# Fitting an antibody to a lysine-rich surface of GNAT10

A lysine ends a run of three basic residues in a loop of the target, just ahead of a helix. The target is the chloroplastic GCN5-related N-acetyltransferase 10 (GNAT10) of Arabidopsis thaliana, and the binder is an antibody Fv.

Target sequence: CASTESLTSLTQNNAAEIELKYLVSQHGWDVRRLNRDDEDEIRRVSLVQAEAFHIPLALFDDFFFMFFQAEVLSALLYKLKNSPPDRYACLVAEQTSETETLSSSSVVGVVDVTAQTESSVLRYFPGVEEYLYVSGLAVSKSQRRKKMASTLLKACDVLCYLWGFKLLALRAYEDDAAARNLYSNAGYSVVETDPLWTSTWIGRKRRVLMSKRFS

Starting design: VH: EVQLVESGGGLVQPGGSLRLSCAASGFTFSDYYIHWVRQAPGKGLEWVAYISSSGSYTSYADSVKGRFTISADTSKNTAYLQMNSLRAEDTAVYYCAREWELPDAFDIWGQGTLVTVSS VL: DIQMTQSPSSLSASVGDRVTITCRASQSISSYLAWYQQKPGKAPKLLIYAASSLQSGVPSRFSGSRSGTDFTLTISSLQPEDFATYYCQQSYSTPYTFGQGTKVEIK

Co-folded model of the target and the binder:
Amino acid sequence: CASTESLTSLTQNNAAEIELKYLVSQHGWDVRRLNRDDEDEIRRVSLVQAEAFHIPLALFDDFFFMFFQAEVLSALLYKLKNSPPDRYACLVAEQTSETETLSSSSVVGVVDVTAQTESSVLRYFPGVEEYLYVSGLAVSKSQRRKKMASTLLKACDVLCYLWGFKLLALRAYEDDAAARNLYSNAGYSVVETDPLWTSTWIGRKRRVLMSKRFS
Amino acid sequence: EVQLVESGGGLVQPGGSLRLSCAASGFTFSDYYIHWVRQAPGKGLEWVAYISSSGSYTSYADSVKGRFTISADTSKNTAYLQMNSLRAEDTAVYYCAREWELPDAFDIWGQGTLVTVSS
Amino acid sequence: DIQMTQSPSSLSASVGDRVTITCRASQSISSYLAWYQQKPGKAPKLLIYAASSLQSGVPSRFSGSRSGTDFTLTISSLQPEDFATYYCQQSYSTPYTFGQGTKVEIK
């Protein structure tokens, strides 16, 4: 039996519902699944995602942000409605309170984890039929350098173990050294870089496929 | 220069108390986690406790839980380890060390301060 | 708690030798593994972080690698100043734990 605080907490509560239990509690961050019955939390998560990925425009930015947030919210609701609970999770990070109960309004980081079977990944892993894909990692700017992103990634590991998967995968831009270092520290290794001709032909930035195996 | 300087070590009888200080200079104290690591004479390294960069969150090794308290004063760039109910097995050189999320390791250590618990 | 088992406990080698020290974690810790060098009477010094990344200012003869839960520190050509005790340390989860140490003696 693992003696880590996060694993112990999960095993103590495994007879109940996974959606309401902390997967990892470290460094002042509690990471759990998004509560799909809490409409206010869903809206807050969509805002965190929208703020992290929105590209501000010089004119009419407020209008475009509202539209973008509505698209983000719609996508989140679709995944929550149409995915089995052991094949998709939105993980949320909130600040641990030792002396006061903080409300769920303190969500400041998110990441999506989705079971996938894409051949673009599986061709590198003979004998693996499915994997968990990590995407949408968003941490508020004021909370960087405080171990929130790495704690969210540790929670992805816990979920991978609980769901019985042997492979985690993600993609990062080749020129994003901070993201690549974060993922390397978390045990992800580069598997494949986009072909050079795709970047020169259409000018898009190259991405790297990174993976983390278990067992 | 980036430095951590420990102080407050000394000789104390079993059951006594002692407070160690870790003074930081040359870097922004609130950006880092501060850890205490101890080393008994002739033995290996043992992690003791840490405090988060905000000062709000702490974690302790089982061997010291309930007896030691880590705290920090960010206005003074100093972390503290309050050690109560000291036992002979707490005899060690106590180091403070800092940790950043990346590289997720202790990159700067103090020189250590010796705590001897003996009757 | 995650146990870190380090081997050998000591070794003797000549200047110029290739030296390998291993560390095994009792469970998966991903790449949350650091290597430290400690000389008598001094504080530990960080050599390797994230299992394989070399800390700034550390000579390139030091390297680290990972295979599953097994981690290796290699000194490609041992120098007289490398006489020290070496520790591995996991930072995957609290309590953070160290290996018991490997003392390297120069003949």

Structures and effects on binding are all computational calls, based on a model's assessment of the interface rather than on measurement. Numbering is sequential along each chain, not by an antibody scheme. Each round modifies the parent, the best design so far.

## The binding loops and their placement

Q: Round 1 tries heavy-chain S59Y in CDR-H2 and light-chain S30D in CDR-L1. The starting design has no reliable placement on the target, so neither serine has known partners. What do an added ring and a negative charge do?

A: Predicted affinity stays just as poor. The antibody's position remains uncertain, and the parent is kept.

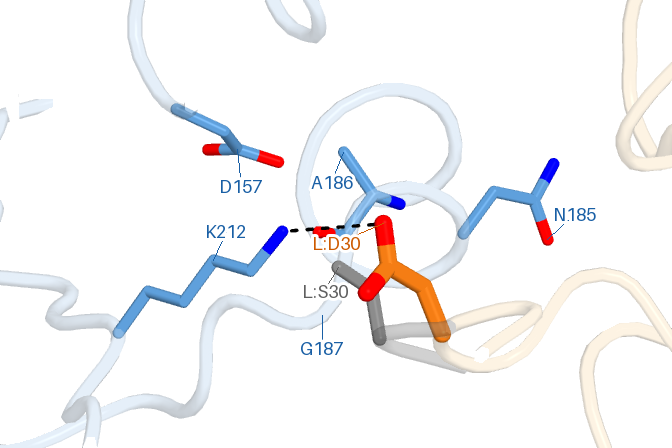
Light-chain S30D near target D157, A186 and K212, with the old side chain in gray, the new one in orange and target residues in blue. Throughout, dashed lines are the polar contacts of just the one model drawn; the discussion ignores those that don't recur across predictions.

Q: Round 2 combines heavy-chain S59Y with light-chain S91Y and S93D in CDR-L3, all at serines with no assignable contacts. How does the design respond?

A: The prediction is no better. Extra bulk and charge in CDR-L3 yield no settled binding mode, so the substitutions are dropped.

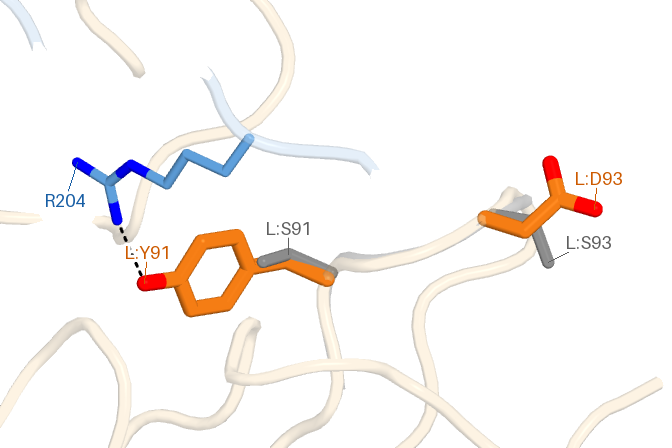
Light-chain S91Y and S93D near target R204, with the old binder superimposed on the new pose.

Q: Round 3 pairs heavy-chain S59Y with heavy-chain W100Y, shrinking a CDR-H3 ring whose partners are undefined. Does it matter?

A: Expected binding is as weak as before. Without a trustworthy complex, the two rings cannot be compared, and the parent stands.

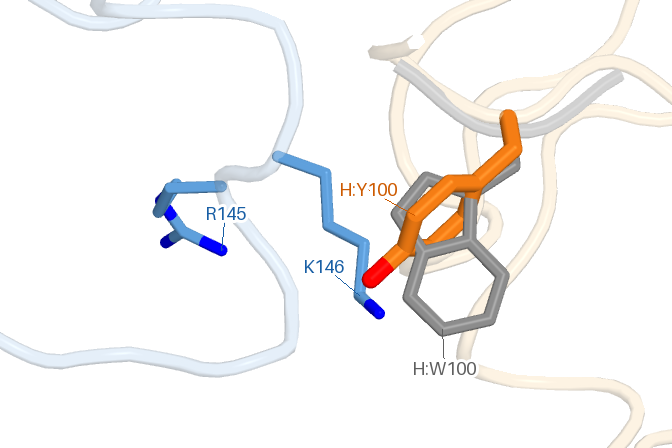
Heavy-chain W100Y beside target R145 and K146.

Q: Round 4 joins heavy-chain S59Y to heavy-chain E101D, shortening a CDR-H3 acid that has no established partner. What follows?

A: Predicted affinity does not move. The model still cannot place the antibody with confidence, and neither substitution is kept.

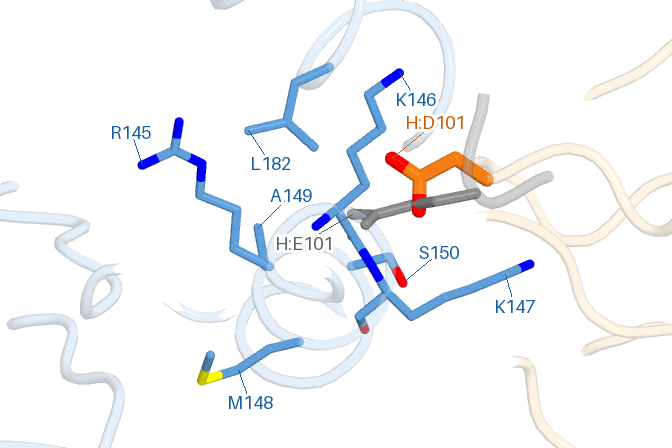
Heavy-chain E101D with target R145, K146, K147 and S150.

Q: Round 5 tests heavy-chain S59Y with heavy-chain L102M in CDR-H3. What comes of trading a branched leucine, its contacts unknown, for a flexible methionine?

A: Predicted affinity is equally poor and the placement unresolved. This variant nevertheless becomes the parent, carrying both substitutions forward with no clear gain.

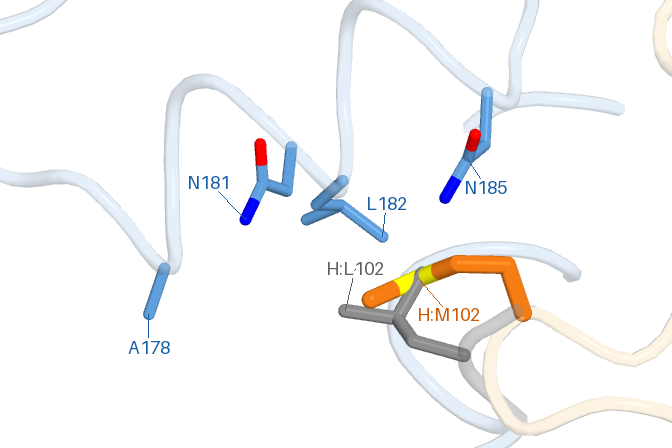
Heavy-chain L102M near target A178, N181, L182 and N185.

Q: Round 6 makes heavy-chain M102F alone, replacing that unplaced methionine with a rigid ring. What is the effect?

A: Modelled binding remains weak. Phenylalanine brings no dependable contacts either, so methionine stays.

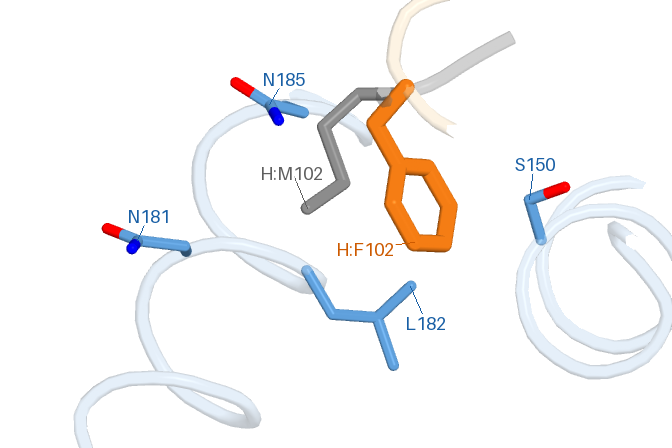
Heavy-chain M102F among target S150, N181, L182 and N185.

Q: Round 7 restores leucine through heavy-chain M102L and adds light-chain S30Y. Neither outgoing residue has defined partners. How does this pair fare?

A: Predicted affinity holds at the same low level. The orientation is still in doubt, and the parent is unchanged.

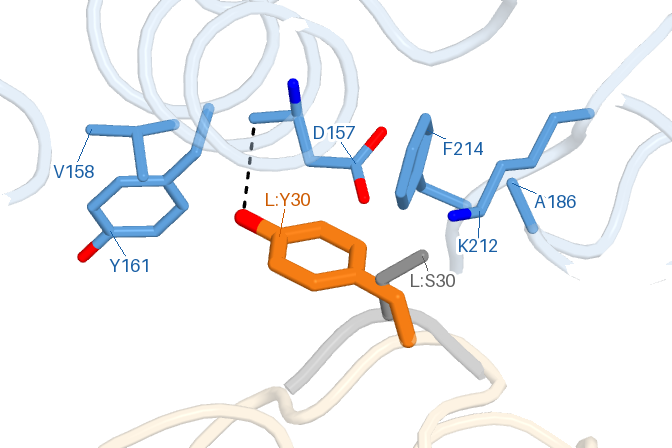
Light-chain S30Y near target D157, V158, Y161 and K212.

## CDR-H3, CDR-L3 and their neighbours

Q: Round 8 makes heavy-chain Y59S, E101D and M102L, plus light-chain Y92W in CDR-L3. No contacts can be assigned to the old residues. What does the combination do?

A: Predicted affinity rises sharply, and this becomes the parent, now with a defined interface. Light-chain W92 lies against target K154, D157, V158 and Y161, while its backbone hydrogen-bonds to target Q26 and K154. Heavy-chain D101 and target K147 form hydrogen bonds involving the backbone of each. Heavy-chain L102 rests against target S150, L182 and N185, and heavy-chain S59 has no lasting contact.

Two substitutions are reversions, so only heavy-chain E101D and light-chain Y92W distinguish this design from the start. The broad indole plausibly covers the target helix better than tyrosine does, while the shorter acid may fit closely against the basic loop. E101D did not help alongside S59Y in round 4, which points toward the tryptophan or the pair, but Y92W is never tested alone.

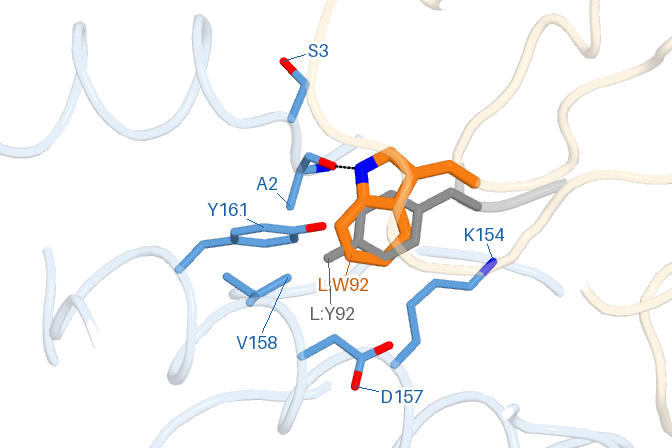
Light-chain Y92W with target K154, D157, V158 and Y161.

Q: Round 9 introduces heavy-chain S52Y, S59Y and D104E, with light-chain A34N in CDR-L1. Heavy-chain D104 in CDR-H3 forms salt bridges with target K147 and K154, while the other three make no consistent contact. What is the result?

A: Predicted affinity rises, and all four substitutions pass into the parent. Heavy-chain E104 keeps the salt bridges and adds a hydrogen bond to target S150, and heavy-chain Y52 in CDR-H2 leans on target K146. Heavy-chain Y59 and light-chain N34 do not engage the target.

Contacts also shift around target H27. Heavy-chain Y33 lets go of it, heavy-chain Y50 moves its hydrogen bond from the histidine's backbone to its side chain, and light-chain Y96 settles against it. Glutamate's longer reach and the new ring on the lysine are likely contributors, though neither is isolated.

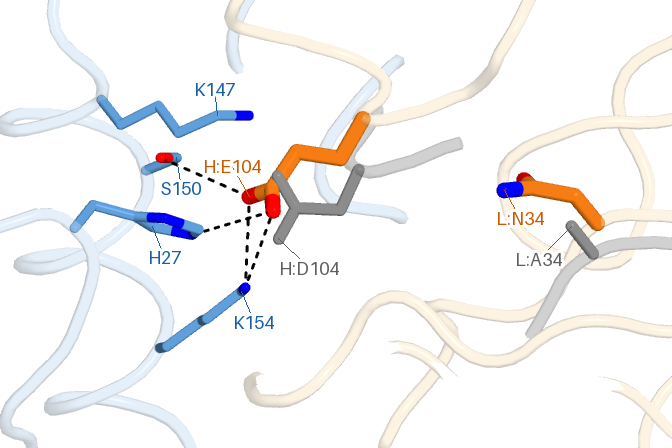
Heavy-chain D104E and light-chain A34N with target H27, K147, S150 and K154.

## The heavy-chain side of the interface

Q: Round 10 tries heavy-chain D31E, Y52S and Y59D. In the parent's heavy chain, D31 in CDR-H1 only grazes target R145, Y52 meets target K146, and Y59 has no steady partner. Where does this lead?

A: Predicted affinity falls slightly, so the parent stays. Heavy-chain E31 gains a salt bridge to target R145, and the heavy-chain L102 backbone gains a hydrogen bond to target N185. However, heavy-chain S52 and D59 find no partner, and light-chain Y96 no longer lies against target H27. The lost aromatic contacts may outweigh the salt bridge, since ion pairs exposed to water are often worth little.

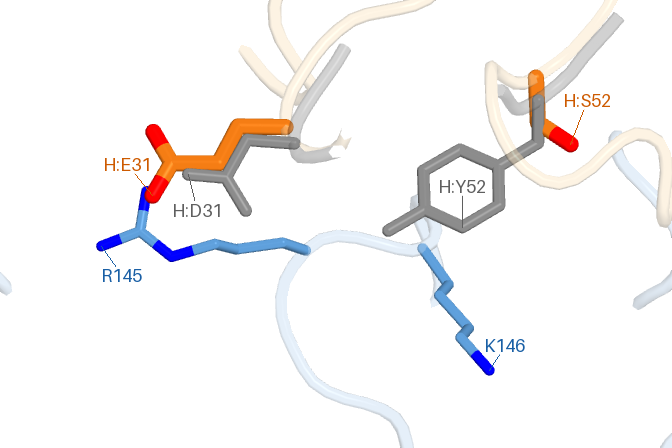
Heavy-chain D31E and Y52S beside target R145 and K146.

Q: Round 11 tests heavy-chain L102M by itself. The leucine touches target S150 and L182. What does a longer side chain change?

A: Predicted affinity is about level, and leucine is retained. Methionine keeps those neighbours and also reaches target N185 and A186. Elsewhere, heavy-chain Y52 hydrogen-bonds to the target R145 backbone and heavy-chain S56 engages target E100, but heavy-chain D101 loses its hydrogen bond to target S150. The spot appears to accept either hydrophobic residue.

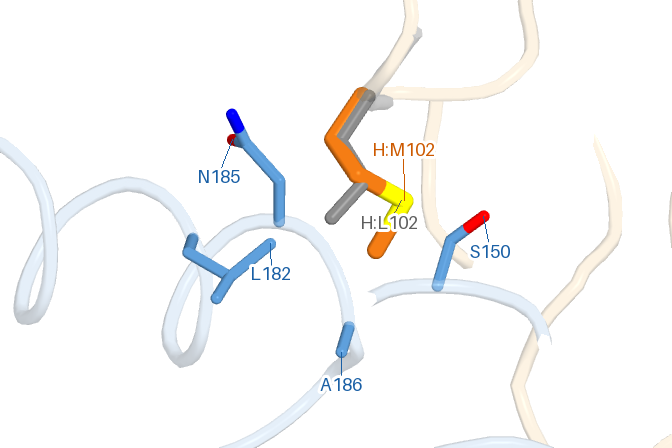
Heavy-chain L102M with target S150, L182, N185 and A186.

## The rim of the interface

Q: Round 12 couples heavy-chain Y52S, which removes the ring on target K146, with light-chain S53Y at a CDR-L2 serine lacking any stable contact. What does moving a tyrosine between chains do?

A: There is little change in predicted affinity, and the parent remains. The position 52 contact with target K146 disappears, while light-chain Y53 meets target S184 and hydrogen-bonds to the backbone of target Y188. The gain may offset the loss, or both may be minor.

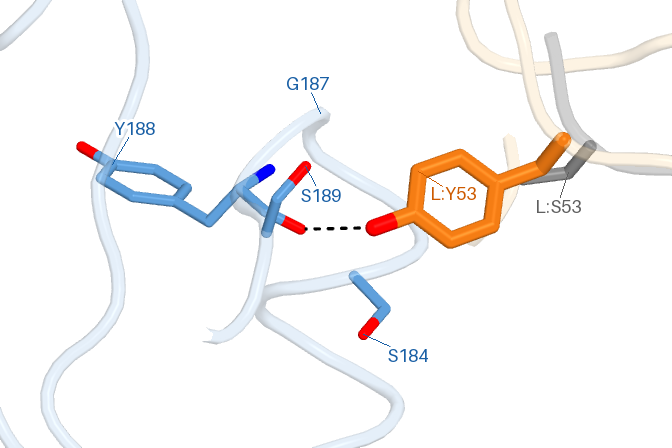
Light-chain S53Y near target S184, G187, Y188 and S189.

Q: Round 13 combines heavy-chain Y52S and Y59D with light-chain S31D in CDR-L1. Of the two tyrosines, only Y52 touches the target, at K146, and the serine hydrogen-bonds to the backbone of target A186. How does the variant compare?

A: Predicted affinity falls, and the variant is discarded. Light-chain D31 loses the hydrogen bond and merely brushes target G187 and K212. Heavy-chain S52 and D59 are unengaged, heavy-chain D101 loses its bond to the target K147 backbone, and light-chain Y96 loses its packing with target H27. New backbone hydrogen bonds, from heavy-chain L102 to target N185 and from light-chain G68 to target S215, do not make up for this.

Round 10 shares both heavy-chain substitutions and suffers less, which casts suspicion on S31D without isolating it. Unlike serine, a charged aspartate cannot donate a hydrogen bond to a backbone carbonyl.

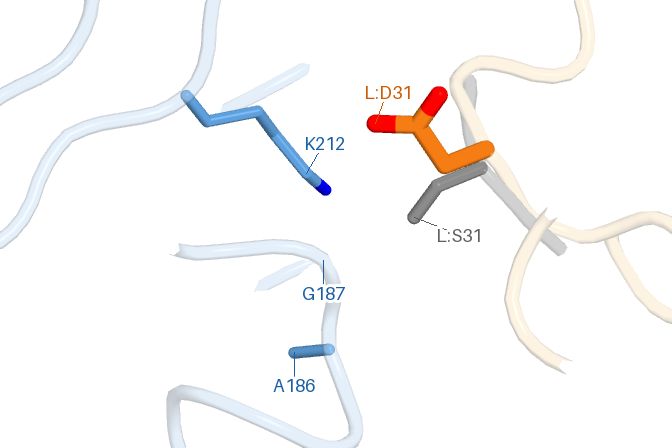
Light-chain S31D beside target A186, G187 and K212.

Q: Round 14 swaps neighbours in CDR-H2 through heavy-chain G55S and S56G. Neither residue holds a contact with the target. Does their order matter?

A: Predicted affinity is essentially unchanged, and the parent is kept. Neither new residue engages the target, although heavy-chain Y52 gains a hydrogen bond to the target R145 backbone. The loop seems to tolerate glycine at either position.

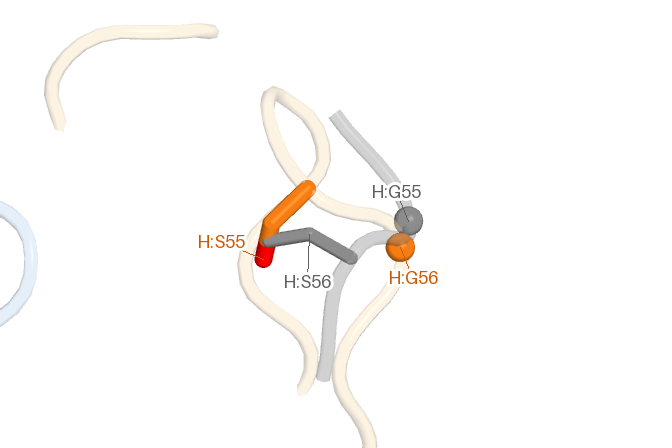
Heavy-chain G55S and S56G, with no target residue near enough to be drawn.

## The interface as a whole

The best design comes from round 9, with predicted affinity far above the start and a confidently modelled interface. It carries heavy-chain S52Y, S59Y, E101D and D104E, and light-chain A34N and Y92W.

Final design: VH: EVQLVESGGGLVQPGGSLRLSCAASGFTFSDYYIHWVRQAPGKGLEWVAYIYSSGSYTYYADSVKGRFTISADTSKNTAYLQMNSLRAEDTAVYYCAREWDLPEAFDIWGQGTLVTVSS VL: DIQMTQSPSSLSASVGDRVTITCRASQSISSYLNWYQQKPGKAPKLLIYAASSLQSGVPSRFSGSRSGTDFTLTISSLQPEDFATYYCQQSWSTPYTFGQGTKVEIK

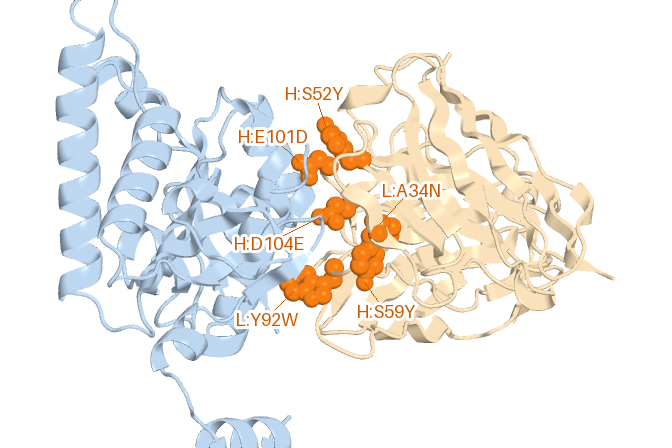
The final complex, with the target in pale blue, the binder in pale orange and side chains that differ from the start as orange spheres.

The predictions favor an acidic CDR-H3 facing the target's lysines. Heavy-chain E99 and E104 pair with target K147, E104 also reaches target K154, and heavy-chain D101 hydrogen-bonds to target K147 and S150. The preferred combination has aspartate at heavy-chain 101 and glutamate at 104, with leucine or methionine at 102 against target L182.

They also favor aromatic rings around these charges: light-chain W92 across target K154, D157 and V158, heavy-chain Y33 and Y52 along target K146, and heavy-chain Y50 and light-chain Y96 at target H27. Small hydroxyl side chains suit the rim, where light-chain S30 bonds to target D157 and K212, and light-chain S31 to the target A186 backbone.

The predictions discourage adding acids simply because the site is basic. Both variants that combine heavy-chain Y52S and Y59D lose predicted affinity, more so when aspartate also replaces light-chain S31. Extra peripheral contacts bring no clear computed gain, so the central acids and their surrounding rings are the features to preserve.